The surface this binder covered was mostly helical: a patch of leucine, phenylalanine and proline side chains, with an arginine among them and a loop alongside. It belonged to a ketoreductase (KR) domain-containing protein from Sordariomycetes.

The target sequence: MELFDCSPQKYASFPHWLRRQLFESPRPVSDVDLTGKVAIVTGANQGIGFEVADQLLTLKVSKLIIGARNEEKGKSAAKILEAKHKLTPGSIEVWKLDMLDYATITRFAERASQLNNLDIAVLNAGIFRKNMIISELTGHEEDIQTNYLSTVLLTLLLLPTLESKKRAANLPGRLTIVSSDMSGMTKFVEQDGDPLLATLDNRDAKWDAFERYGTSKLLGQLFLAELATHVSPSAVIINAANPGLCHGSGLSRDVEGEGIAYRAAMALYFGLLGRKPAVGAYVVMNAALKQGEKSHGQAIDGNKIRPMGPFVYSPKSAEVTRRLWKETMKELSFANVEVGGRV

The starting design, a 94-residue helical minibinder: MSEELKKLKVAFIELVLKNFKEEIDETLNFVKTATKEEAEKAFRRMARNYDKARNIIIAVFGDPEELKDLKKKYLDELNRLFDDFKKKYDRLAN

All structures and binding effects here were computed, not measured. Each round made replacements in the incumbent, the best design so far.

Round one changed binder Glu26 to Asp, shortening a first-helix side chain that formed a salt bridge with target Arg19. The variant was predicted to bind better than the start and became the incumbent. Asp26 kept the bridge, perhaps with less flexibility to give up, though the contacts alone did not explain the gain.

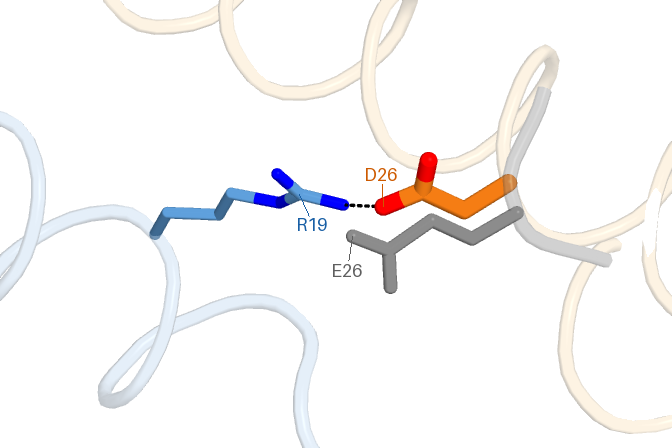
Glu26 to Asp beside target Arg19, with the old side chain gray, the new one orange and target residues blue. Throughout, dashed lines are the polar contacts of just the one model drawn; the discussion ignores those that don't recur across predictions.

Round two combined Leu15 to Ile with Val16 to Phe. The leucine had rested against target Phe14, Pro15 and Leu18, and the valine against target Leu22. The pair sharply reduced predicted binding and was dropped. No reliable bound arrangement emerged; isoleucine's branch near the backbone or phenylalanine's bulk may have spoiled the fit.

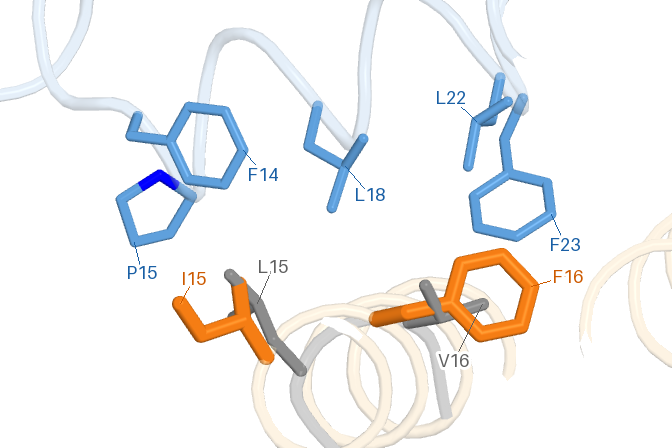
Leu15 to Ile and Val16 to Phe, with target Phe14, Pro15, Leu18, Leu22 and Phe23.

Round three changed Asn49 to Trp and Ala59 to Val in the second helix. Asn49 had touched target Phe23 and hydrogen-bonded to its backbone, while Ala59 met target Leu272. Computed binding was far worse than the incumbent's. Trp49 lay against target Phe23 and Glu24 without that hydrogen bond, and Val59 still met Leu272. Binder Lys52 gained packing against target Leu22, but binder Phe12 and Glu23 lost theirs against target Tyr269 and Arg19, respectively. Added bulk at either position may have shifted the binder.

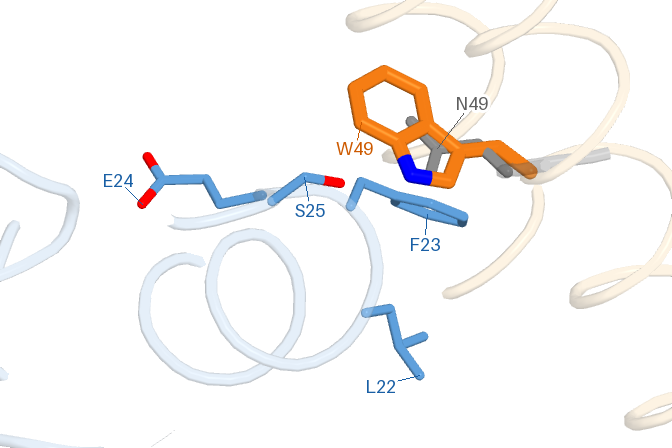
Asn49 to Trp, with target Leu22, Phe23, Glu24 and Ser25.

Round four paired Glu22 to Trp with Asn49 to Val. Glu22 had held target Arg19 through a salt bridge and a backbone hydrogen bond, and Asn49 had its bond to target Phe23. Modeling suggested much looser binding, so the incumbent stayed. The binder could not be placed with confidence. Both replacements removed polar groups that had partners, and either could have been responsible.

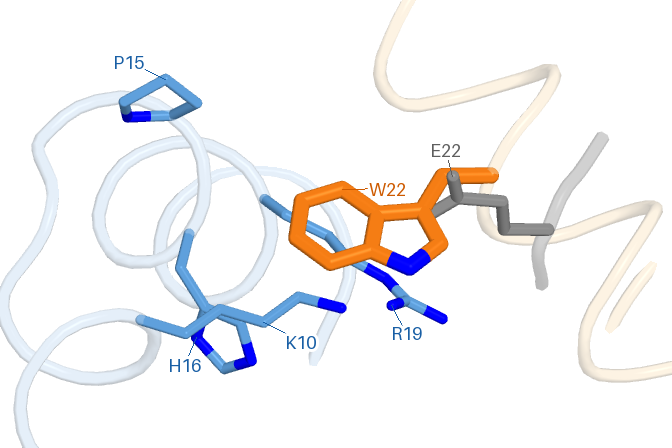
Glu22 to Trp, with target Lys10, Pro15, His16 and Arg19.

Round five changed Glu23 to Pro. The glutamate had leaned on target Arg19 and Phe23 and paired with the arginine's charge. This variant fell far behind the incumbent in predicted binding. Pro23 made no lasting contact, and target Arg19 also lost its backbone hydrogen bond with binder Glu22 and its bridge with Asp26. Proline cannot donate a helical hydrogen bond, so it probably disturbed its neighbors as well as removing a charge.

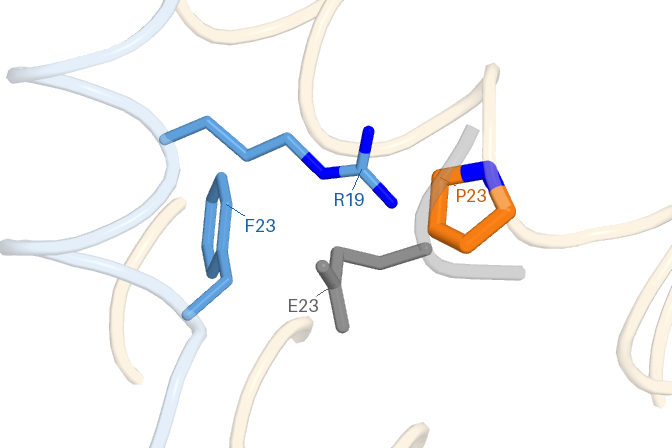
Glu23 to Pro, with target Arg19 and Phe23.

Round six brought Asn19 to Leu and Lys52 to Ile. Asn19 had hydrogen-bonded to the backbone of target Pro15 and touched target Arg19 and Phe23; Lys52 had bonded to the backbone of target Leu22. The variant was expected to bind more tightly and became the incumbent, carrying Asp26 along. Leu19 nestled against target Leu18, Arg19 and Phe23, and Ile52 against Leu22. Nonpolar packing apparently outweighed losing both hydrogen bonds and binder Phe12's contact with target Tyr269, though neither replacement was tested alone.

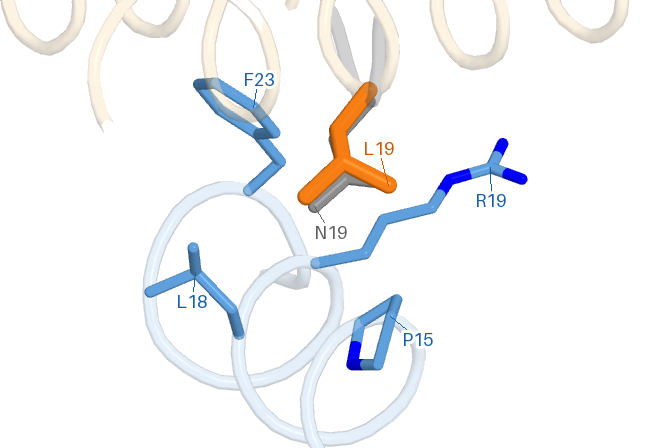
Asn19 to Leu, with target Pro15, Leu18, Arg19 and Phe23.

Round seven changed Leu92 to Ile, at a third-helix position with no consistent target contact. It left predicted binding about where it was, and the incumbent remained. Isoleucine did not engage the target either, which likely explained the tie.

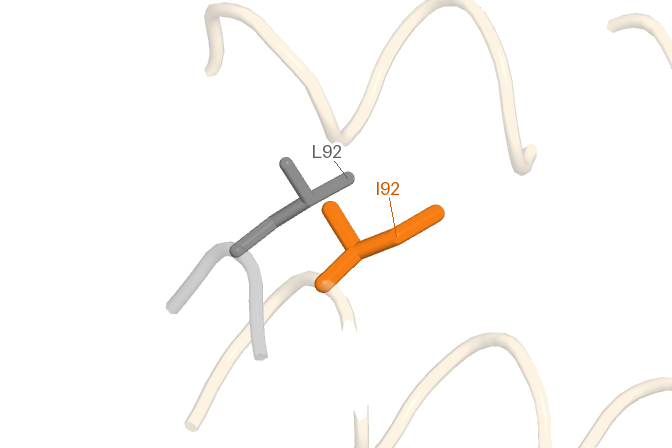
Leu92 to Ile, with no target residue near enough to draw.

Round eight changed Phe12 to Leu, where the first-helix ring had rested on target Leu18. Modeled binding was worse than the incumbent's, so phenylalanine stayed. Leu12 only grazed Leu18, suggesting that the smaller side chain lacked the necessary reach.

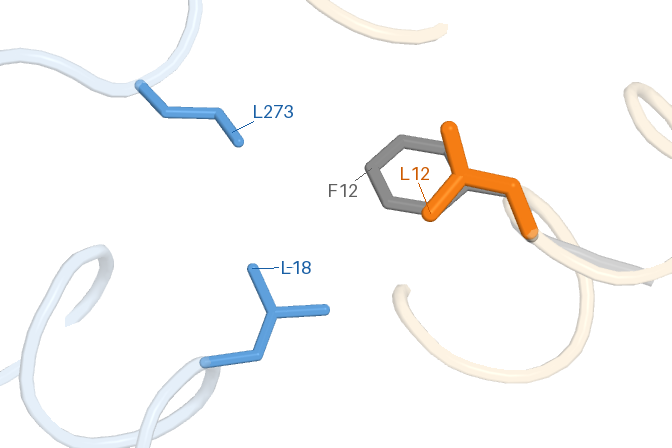
Phe12 to Leu, with target Leu18 and Leu273.

Round nine joined Leu15 to Tyr with Val60 to Trp. Leu15 had covered target Phe14, Pro15 and Leu18, while Val60 just brushed target Leu272. The model indicated a much weaker hold, and neither was kept. Tyr15 retained Pro15 and Leu18 but lost Phe14, and Trp60 skimmed target Leu268 and Tyr269. Binder Phe12 and Ile52 also stopped packing against target Leu18 and Leu22, as though one or both rings had propped the surfaces apart.

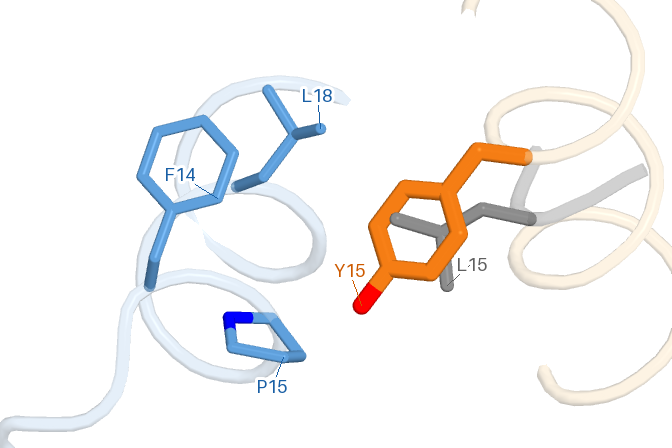
Leu15 to Tyr, with target Phe14, Pro15 and Leu18.

Round ten made Glu23 to Arg and Arg45 to Lys. Glu23 had bridged to target Arg19 and lain against it and Phe23; Arg45 had scarcely reached target Ser25. The variant badly underperformed the incumbent in computed binding. Arg23 still touched Phe23 but put a positive charge beside target Arg19, which lost its bridge and hydrogen bond with binder Glu22. Lys45 grazed target Phe23 and Ser25. Repulsion was a plausible cause, although the pairing left that unproven.

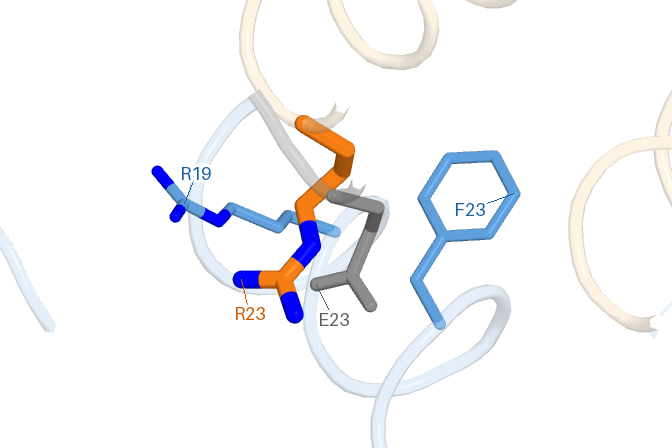
Glu23 to Arg, with target Arg19 and Phe23.

Round eleven combined Phe12 to Tyr with Asp26 to Trp, altering the ring on target Leu18 and an acid paired with target Arg19. The variant was predicted to associate far less readily and was set aside. No dependable complex formed in the model, so the lost charge, added bulk and new hydroxyl all remained suspects.

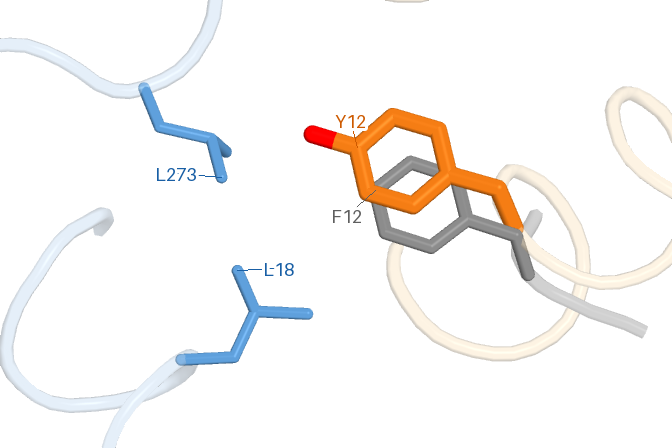
Phe12 to Tyr, with target Leu18 and Leu273.

Round twelve changed Arg45 to Ser, where the second helix had lightly touched target Ser25. Predicted binding was essentially unchanged, and the incumbent stood. Ser45 had no persistent contact, implying that the arginine had contributed little.

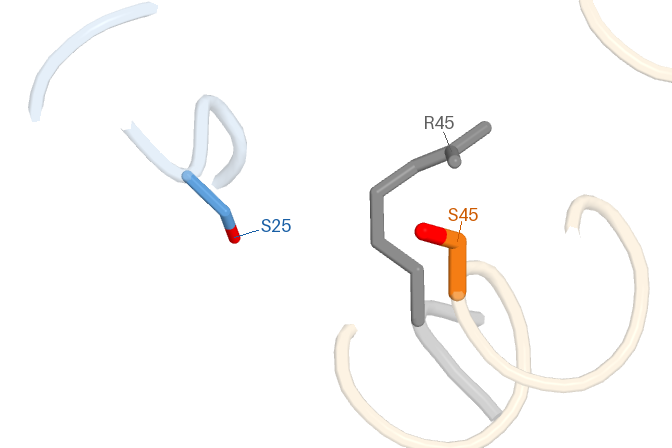
Arg45 to Ser, with target Ser25.

Round thirteen paired Leu19 to Phe with Asn49 to Leu. Leu19 had sat among target Leu18, Arg19 and Phe23, while Asn49 by now simply rested against Phe23. Expected binding was far worse than the incumbent's, with no trustworthy placement to inspect. Both replacements enlarged neighbors of the same target ring, so crowding was possible.

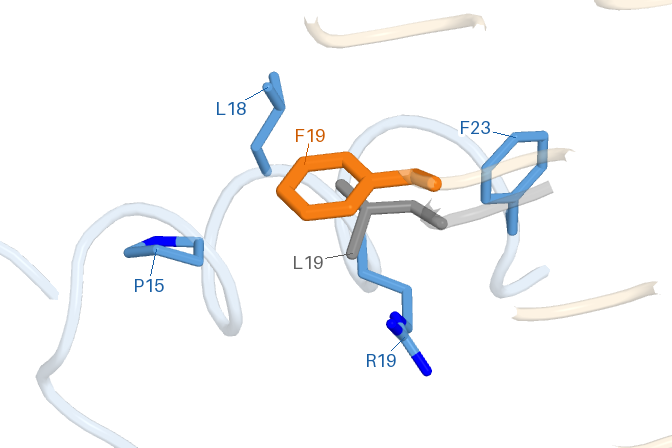
Leu19 to Phe, with target Pro15, Leu18, Arg19 and Phe23.

Round fourteen changed Ala47 to Glu, at a second-helix position without a stable target partner. The modeled complex suggested no real change in binding, and alanine stayed. The glutamate found no partner either, presumably leaving the interface undisturbed.

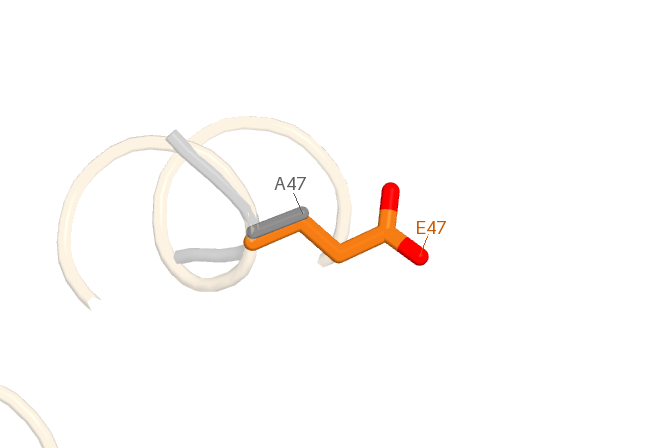
Ala47 to Glu, with no target residue near enough to draw.

The best design carried Glu26 to Asp, Asn19 to Leu and Lys52 to Ile. It was predicted to bind far better than the start, with a confidently modeled interface.

Its sequence: MSEELKKLKVAFIELVLKLFKEEIDDTLNFVKTATKEEAEKAFRRMARNYDIARNIIIAVFGDPEELKDLKKKYLDELNRLFDDFKKKYDRLAN

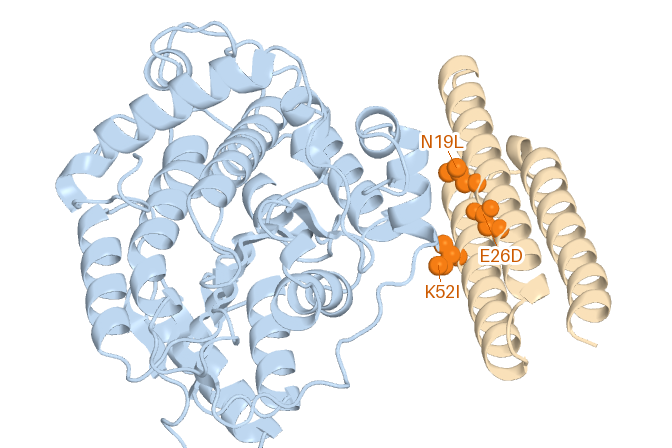
The final complex, with the target pale blue, the binder pale orange and side chains differing from the start as orange spheres.

The predictions favored two things. One was closely fitted nonpolar packing: binder Phe12 and Leu15 around target Leu18, Leu19 and Phe20 against target Phe23, and Val16, Ile52 and Ile56 around target Leu22. The other was an acidic cluster of binder Glu22, Glu23 and Asp26 around target Arg19. Nearby, binder Asn49 touched target Phe23 and binder Arg48 hydrogen-bonded to target Ser25, while single replacements at binder positions 45, 47 and 92 mattered little.

The predictions argued against shrinking Phe12 or breaking the acidic cluster with proline or a positive charge. Every variant that introduced a larger aromatic side chain also fared far worse, although always alongside a second replacement. The target appeared to prefer medium-sized hydrophobic additions, with the acids around its arginine preserved.